Designing a minibinder against a Uma2 family endonuclease

A phenylalanine on a beta strand is the landmark of this site, offering a broad aromatic surface beside backbone groups that can pair with another strand. It belongs to our target, a Uma2 family endonuclease (restriction endonuclease fold) from Dyadobacter. All structures and outcomes here are computed rather than measured, so read every effect on binding as a prediction.

The target sequence, possibly one domain of the protein: MDTDMLVTFRTVRPMSDDEFFEFCQINDTLEFERDSHGNIILMSPTGSIGGGFNADVTTALNVWNRQSGLGKVFESSSGFKLPDGSIRSPDVSWIRKERWNAISREEKLKFAPICPDFVIEIRSVSDGLQYLVDKMKEYMANGAQLGWLIDSFDEKVHVFRIDGTVEIKQINEILSDEQILPGFSIDLTEFLE

The starting minibinder, 63 residues long: LNLNDYQPEFSVELSTEDGDRIAAEIERDFDERVAAKKREGGATMADLQTVLREVLAAARARL

Predicted complex (target, then binder):
């Protein structure tokens, strides 16, 4: 059974970006995002199986990226400030080298003001599918050029493209995109459990 | 820089009607912890951020 629960809050005076960053840095196990309206969203923790899958996908992408030299790969703890003012942490993301290099070191030490070119969200037991679909549409609206929503529960991958289309693939299909990720392909079934 | 500026407004979205009740319980927990801090010698802004994270951690454990 899929329980879709979301705990959010906002303060009377919205936190500035720096106040929110400092709030996120307080030493405990809670993870947060912020939507474009300033609502702070308490993220669900990742189970051990989901963490292993995330690591496998991140590793596969970064093996390709280090060979191609085309960009920078980020894991799930990295937060980005999107053009709409939201602050999001994709499970896996990738940014073209030129765009990443254009960001100052000071900005890179906090929430870099950039939407990744490629975003992966991996559905966990606590995630509602529609919530993740809407989050992927937000990334695309903020400048992402490719998005994969990996849904191992329904055994689907939702592929979001910049033309506004969403293609549904089976999870056992080989995933690739030569325009955005030239020379990259992945077989997700190798990482399932 | 008013302490009331940090007063949170919680929302809990559930598939049931219990979301409003749970949000009210979280708000009450926050208020009670802040009151306890005030009795211990006053509450700072750092105290409010700490209480907020404590309340959210307790809510997560319960949910």
């Amino acid at each position: 059974m899929d329980t879709d629960m979301l705990v959010t809050f906002r303060t009377v005076r919205p936190m500035s970006d720096d106040e929110f960053f400092e709030f996120c840095q307080i030493n405990d196990t809670l993870e947060f995002e912020r939507d474009s309206h300033g609502n702070i969203i308490l993220m669900s923790p990742t189970g051990s199986i989901g963490g292993g899958f995330n690591a496998d996908v991140t590793t596969a992408l970064n093996v390709w990226n280090r060979q191609s030299g085309l960009g920078k790969v980020f894991e799930s703890s990295s937060g980005f400030k999107l053009p709409d003012g939201s602050i999001r942490s994709p499970d896996v993301s990738w940014i073209r080298k030129e765009r990443w290099n254009a960001i100052s070191r000071e900005e890179k030490l906090k929430f870099a003001p950039i939407c990744p070119d490629f975003v992966i969200e991996i559905r966990s037991v606590s995630d509602g599918l529609q919530y993740l679909v809407d989050k992927m549409k937000e990334y695309m609206a903020n400048g992402a050029q490719l998005g994969w929503l990996i849904d191992s529960f329904d055994e689907k991958v939702h592929v979001f493209r910049i033309d506004g289309t969403v293609e549904i693939k089976q999870i056992n299909e080989i995933l690739s995109d030569e325009q955005i990720l030239p020379g990259f392909s992945i077989d997700l079934t190798e990482f399932l459990e | 820089l008013n302490l009331n500026d940090y007063q949170p407004e919680f929302s809990v979205e559930l598939s049931t009607e219990d979301g409003d009740r749970i949000a009210a319980e979280i708000e009450r927990d926050f208020d009670e912890r802040v009151a306890a801090k005030k009795r211990e010698g006053g509450a700072t802004m750092a105290d409010l951020q700490t209480v907020l994270r404590e309340v959210l951690a307790a809510a997560r454990a319960r949910l």

That phenylalanine is target F9. In the starting model, binder E9, S11 and E13 pair through their backbones with target R10, T8 and L6. The binder's second helix lies alongside, placing L52 and L56 against target F9 and its aromatic neighbours, F23 and F32. Each mutant is made from, and compared with, the best design so far, which we call the reference. Edits always refer to binder positions.

1. The first mutant carries D to W at position 5. The predicted verdict is an equivalent binder. In this binder loop, aspartate makes backbone hydrogen bonds with target V12 and R13 and rests against R13. Tryptophan still bonds to the R13 backbone and lies against both R13 and M15, but the bond to V12 goes, as does a salt bridge between binder R53 and target D28. Added packing plausibly offsets the lost polar contacts. The reference is unchanged.

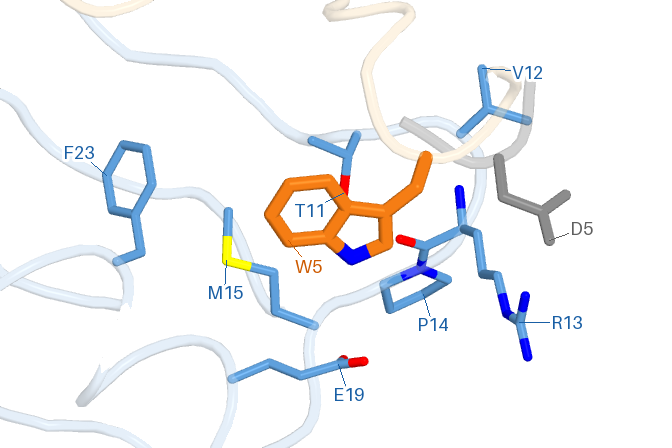
D to W at position 5 near target V12, R13 and M15, with the old side chain in gray, the new one in orange and target residues in blue. The close-ups each come from a single predicted structure, whose polar contacts are dashed; the description keeps to bonds found in a majority of the models.

2. We check Y to D at position 6, E to Q at position 9 and L to F at position 14 in silico, and the set looks like a downgrade. In the reference, binder Y6 hydrogen bonds to target E19, binder E9 pairs with target R10, and binder L14 touches target M5. The mutant has no reliable modelled placement, so its contacts are unknown. An aspartate near target E19 could be repelled, but we cannot separate that effect from the other edits. None is kept.

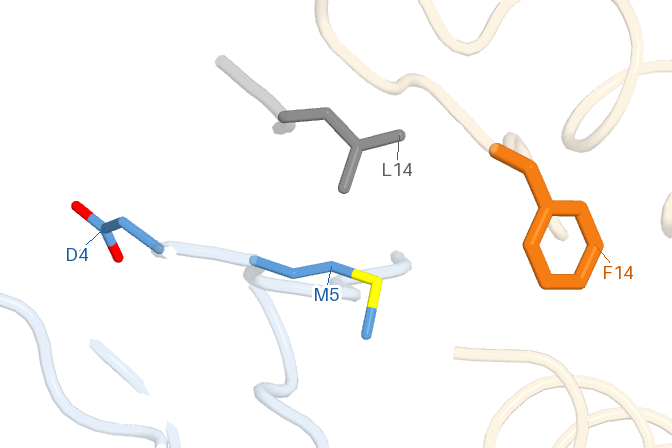
L to F at position 14, overlaid on the reference pose, with target D4 and M5.

3. For Q to Y at position 7, L to T at position 56 and L to F at position 63, the computed call is weaker binding than the reference. Binder Q7 originally pairs with the backbone of target V12, binder L56 sits against target F9 and F32, and binder L63 meets target M5. How the mutant docks is uncertain. A small, polar threonine seems a poor match for an aromatic patch and is less at home in a helix, though either loop edit might also contribute. The starting design remains the reference.

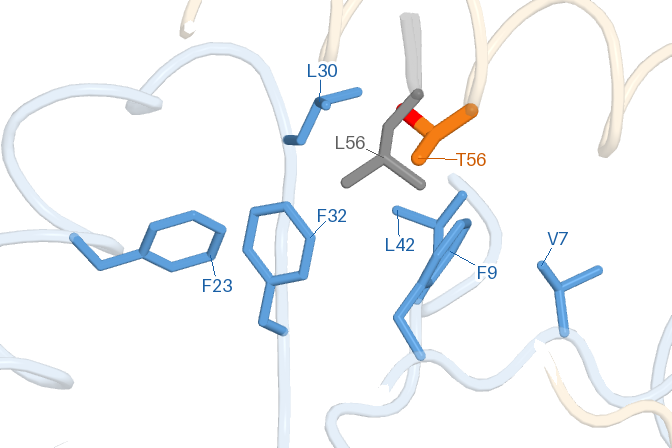
L to T at position 56, with target F9, F23, F32 and L42.

4. If the binder takes on E to D at position 9, R to F at position 60 and L to R at position 63, its engagement with the target is expected to be impaired. These edits affect the strand residue paired with target R10, a helix residue lying against target L42 and P45, and the terminal contact with target M5. No trustworthy pose emerges to show which matters. Aspartate generally suits strands less well than glutamate, which is one possible cost among several. The set is dropped.

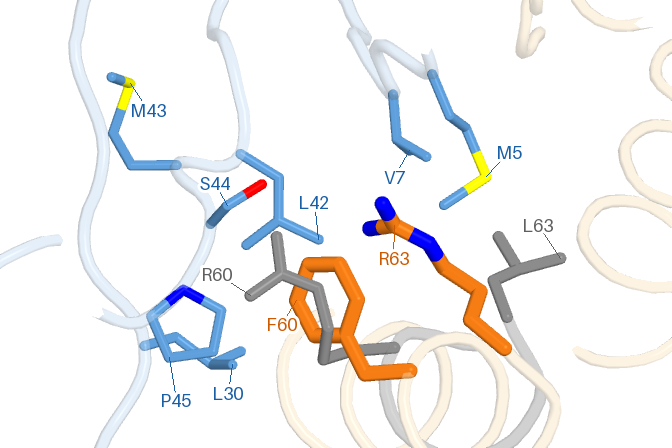
R to F at position 60 and L to R at position 63, overlaid on the reference pose, with target M5, L42, M43 and P45.

5. Modeling suggests that, with R to L at position 60 alone, the binder loses affinity. The arginine, on the second helix, lies along target L42 and P45 and hydrogen bonds to the backbone of target M43. Leucine is shorter and its side chain cannot donate that bond. This may explain the loss, although the mutant cannot be placed with confidence. Arginine stays.

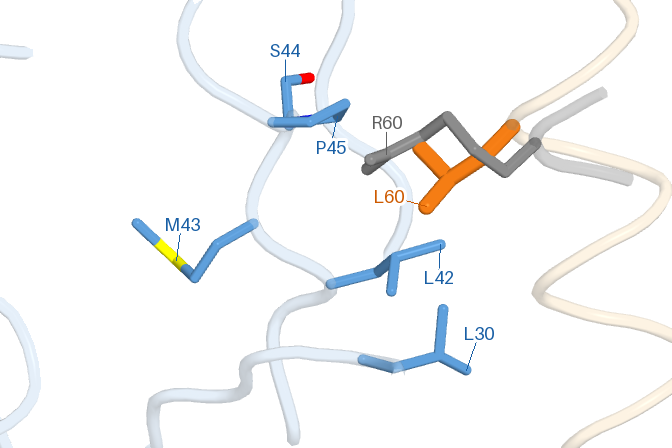
R to L at position 60, with target L42, M43 and P45.

6. This mutant carries Q to E at position 7. The predicted verdict is an improved binder. Glutamine pairs with the backbone of target V12, whereas glutamate rests against V12 in a shifted pose. Binder Y6 takes over the backbone pairing and also meets target T11, binder L1 gains contact with target F23, and binder D5 lets go of target V12 and R13. The new charge forms no salt bridge in the model, so the benefit seems to come from the wider rearrangement. This mutant becomes the reference.

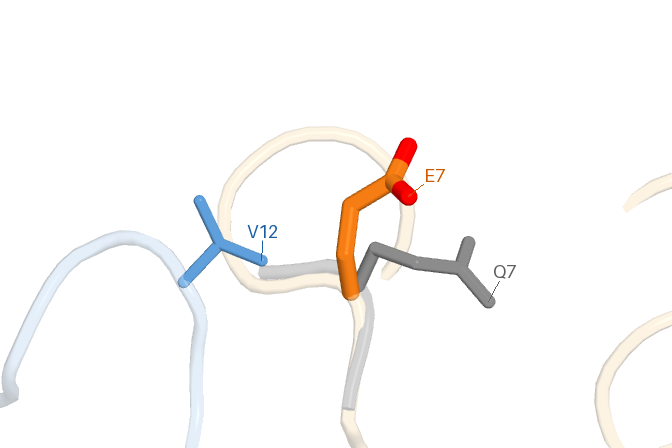
Q to E at position 7, with target V12.

7. Checked in silico, L to M at position 1, R to W at position 60 and L to R at position 63 together look like a downgrade. In the shifted reference, binder L1 lies against E19 and F23 on a target helix, binder R60 only grazes target M5, S44 and P45, and binder L63 touches target T3. The mutant alters both ends of the chain and has no dependable pose, so the contacts do not identify a cause. We keep none of these edits.

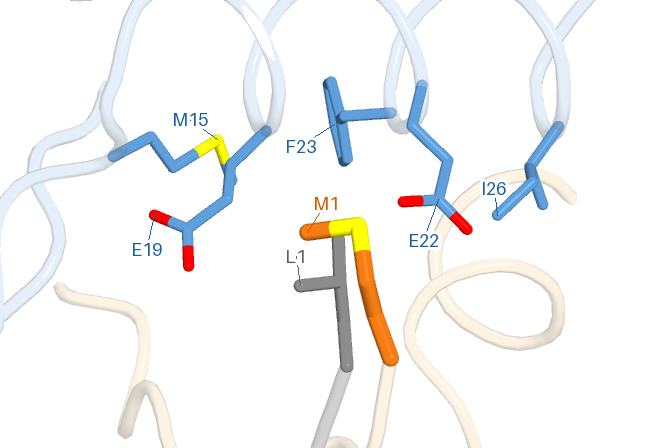
L to M at position 1, with target E19, E22, F23 and I26.

8. For Q to T at position 49, the computed call is weaker binding than the reference. Glutamine reaches from the second helix into a target loop, hydrogen bonding to the backbones of D28 and T29 and to the T29 side chain. It also lies against target N27 and L30, while its own backbone bonds to N27. Threonine bonds to and touches only N27. It appears too short to span the loop as the glutamine amide does, and glutamine is retained.

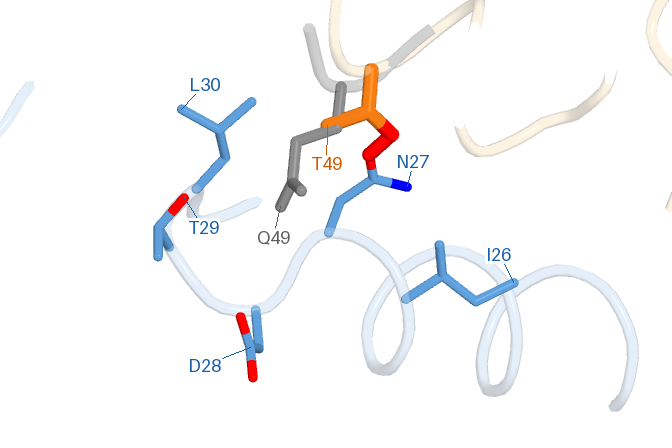
Q to T at position 49, with target N27, D28, T29 and L30.

9. If the binder takes on L to R at position 63 alone, its engagement is predicted to be greatly impaired. The terminal leucine rests against target T3, and with arginine there the model finds no convincing arrangement of the complex. Exchanging a hydrophobic side chain for a charged one could disturb that contact, but so modest a contact does not readily explain so large a loss. The reference stands.

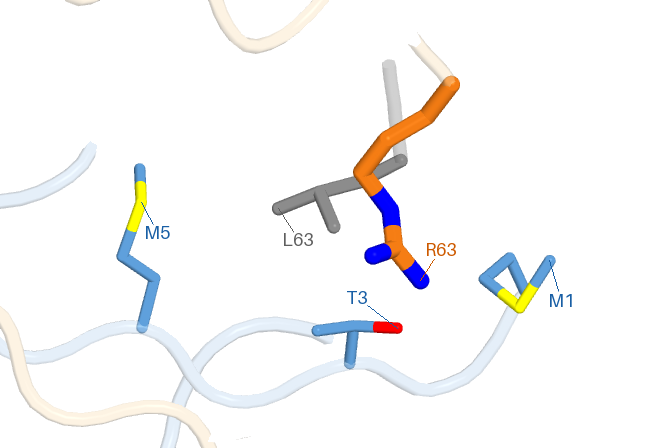
L to R at position 63, overlaid on the reference pose, with target M1, T3 and M5.

10. Modeling suggests that, with Q to S at position 49, the binder loses affinity. The serine mutant's contacts are unresolved, but the chemistry echoes threonine. A short hydroxyl side chain probably cannot reproduce glutamine's hydrogen bonds to target D28 and T29. Polarity alone seems insufficient here, and the edit is discarded.

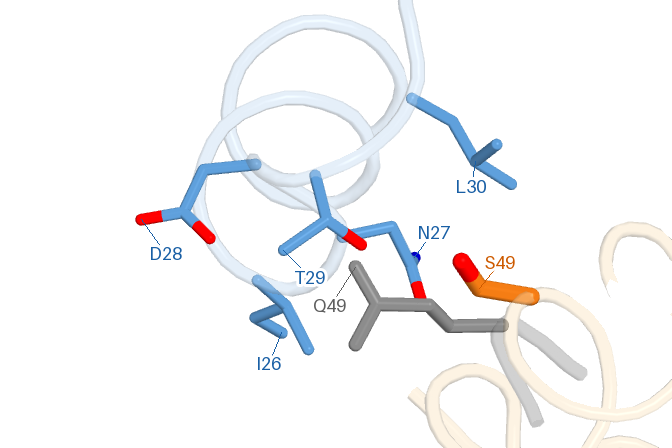
Q to S at position 49, with target residues I26 through L30.

11. Here the mutant carries Q to H at position 49. The predicted verdict is a severely impaired binder. No credible pose shows what becomes of glutamine's network with target N27, D28 and T29. Histidine can donate and accept hydrogen bonds, but its rigid ring presents those groups differently from a flexible amide. Together with threonine and serine, it suggests that this target loop selects for both reach and geometry. Glutamine stays.

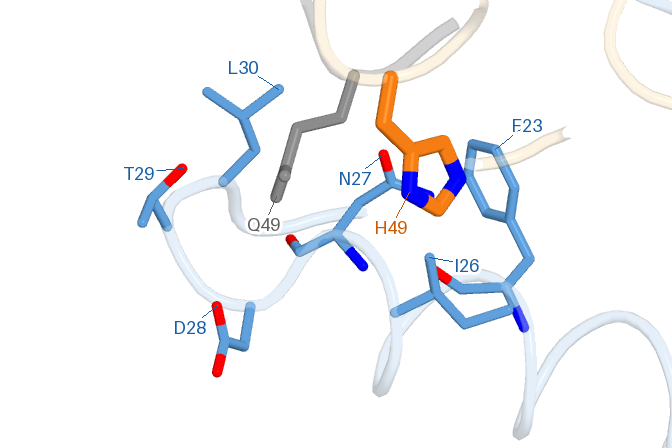
Q to H at position 49, overlaid on the reference pose, with target F23 and I26 through L30.

12. We check L to V at position 14 in silico, and it looks like a downgrade. The leucine sits in the loop just after the binder's strand and leans on target M5. Valine is also hydrophobic, but it is shorter and branches next to the backbone, so it may fall short of the methionine or alter the loop. With the mutant's placement uncertain, both ideas remain inferences. Leucine is kept.

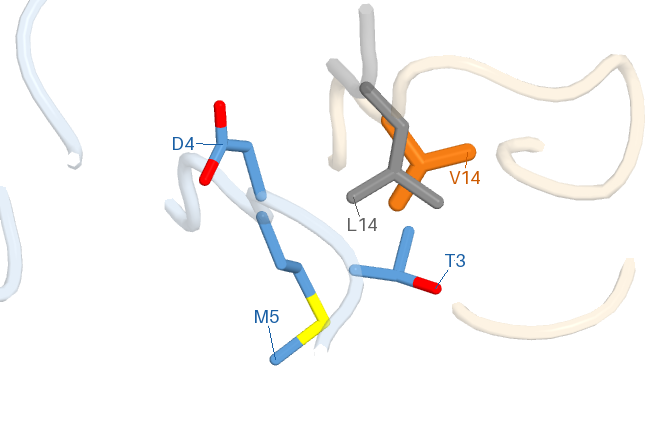
L to V at position 14, with target T3, D4 and M5.

13. For P to F at position 8, S to N at position 11 and L to R at position 63, the computed call is much stronger binding than the reference. Proline, in the binder's strand, only skims target F9, R10 and T11, whereas phenylalanine settles against F9 and T11. Asparagine preserves serine's backbone pairing with target T8, and arginine touches target D2 where leucine touched T3. Elsewhere, binder L1 gains a backbone hydrogen bond to target E22 and contact with I26. Pairing with target V12 passes from binder Y6 to E7, and binder S15 loses its bonds to the target D4 backbone. Replacing proline with a strand-friendly aromatic residue is an attractive explanation, but no mutant isolates it. Notice that the arginine predicted to be so costly alone is accommodated in this company. All three edits enter the new reference.

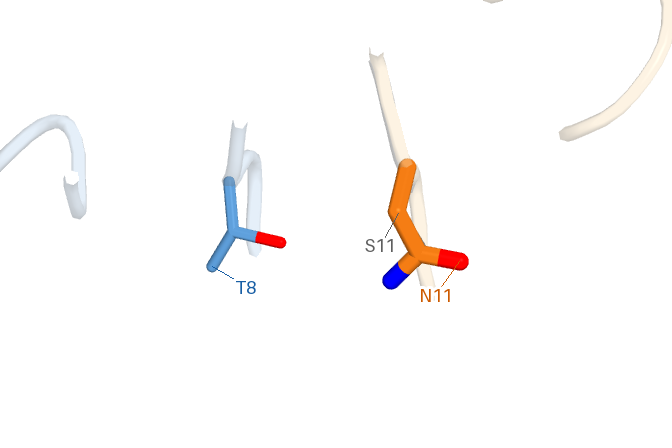
S to N at position 11, with target T8.

14. If the binder takes on F to K at position 30, L to N at position 48 and R to S at position 53, its engagement is expected to be greatly impaired. Binder F30, on the first helix, covers target V7. On the second helix, binder L48 meets target F9 and F23, and binder R53 hydrogen bonds to the backbone and side chain of target T29. The mutant cannot be docked reliably. Polar replacements probably spoil the hydrophobic face, and perhaps the binder's own core, while serine lacks arginine's reach. We cannot apportion the loss, and the set is rejected.

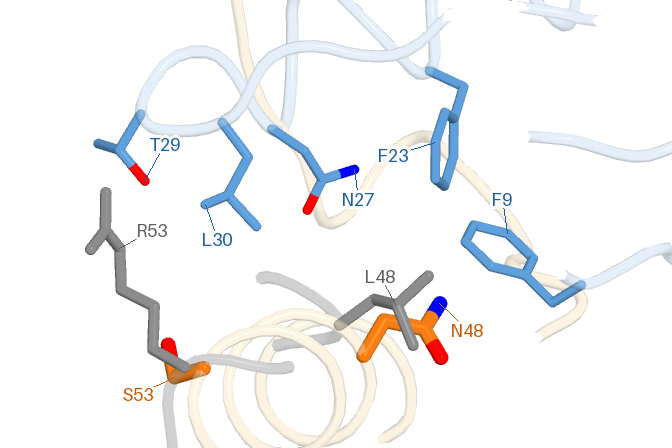
L to N at position 48 and R to S at position 53, overlaid on the reference pose, with target F9, F23 and T29.

15. Modeling suggests that, with L to F at position 56, the binder loses a great deal of affinity. In the current reference this helix leucine just brushes target M5, V7 and L42, and phenylalanine makes fuller contact with them. However, binder L1 loses its backbone bond to target E22, and binder M45 and Q49 lose their hold on target I26. The larger ring may act as a wedge, gaining local contact while loosening the fit against the target helix. Leucine remains.

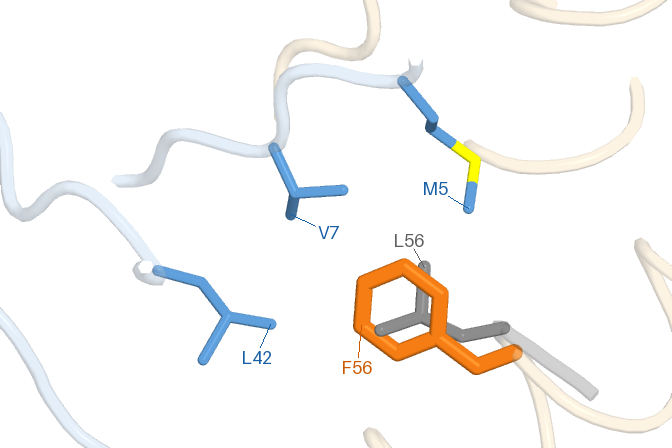
L to F at position 56, with target M5, V7 and L42.

16. This mutant carries L to F at position 1. The predicted verdict is a severely impaired binder. Both side chains lie against target E19, E22, F23 and I26, but with phenylalanine the backbone hydrogen bond to E22 disappears, and binder M45 parts from target I26. The ring may be too bulky to let the binder's N terminus and second helix sit together on this surface. The edit is not kept.

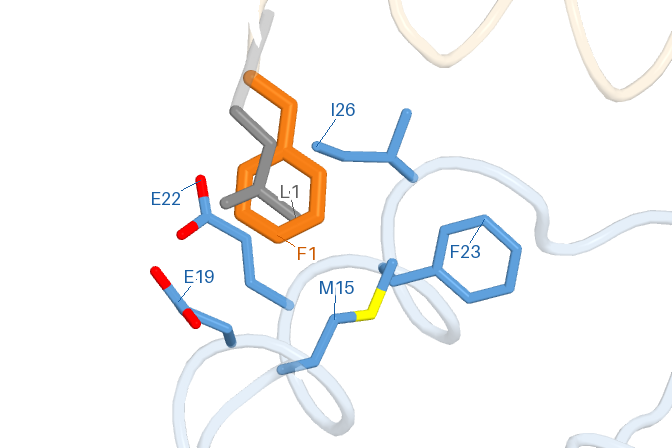
L to F at position 1, with target E19, E22, F23 and I26.

The best design overall is mutant 13, which carries Q to E at position 7, P to F at position 8, S to N at position 11 and L to R at position 63. It is predicted to bind far better than the start, and its interface is modelled with confidence.

Its sequence: LNLNDYEFEFNVELSTEDGDRIAAEIERDFDERVAAKKREGGATMADLQTVLREVLAAARARR

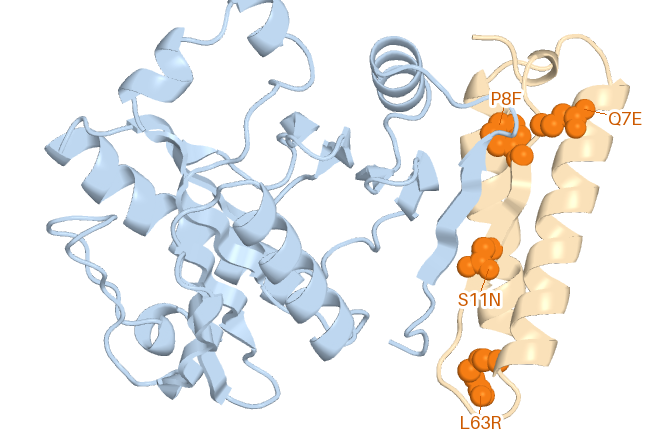
The whole final complex, with the target in pale blue, the binder in pale orange and the side chains that differ from the start as orange spheres.

What does this target want? The predictions favor a binder strand whose positions 7, 9, 11 and 13 pair with the backbone of target V12, R10, T8 and L6. Glutamate is favored over glutamine at binder position 7, and binder E9 adds a salt bridge to target R10. Beside this pairing, the best model covers target F9 with binder F8, F10 and L48, target V7 with binder F30, and target L30 and F32 with binder L52, although none of these hydrophobic residues is tested alone. At the target loop from N27 to L30, the predictions favor glutamine at binder position 49, with binder R53 bonding nearby.

They also favor leucine at binder positions 1, 14 and 56, and argue against phenylalanine at 1 or 56, valine at 14, threonine, serine or histidine at 49, and, in the starting pose, leucine at 60. Arginine at position 63 is supported only alongside the edits at 8 and 11. Above all, the predictions favor hydrophobic packing that leaves the surrounding hydrogen bonds and the fit against the target helix intact.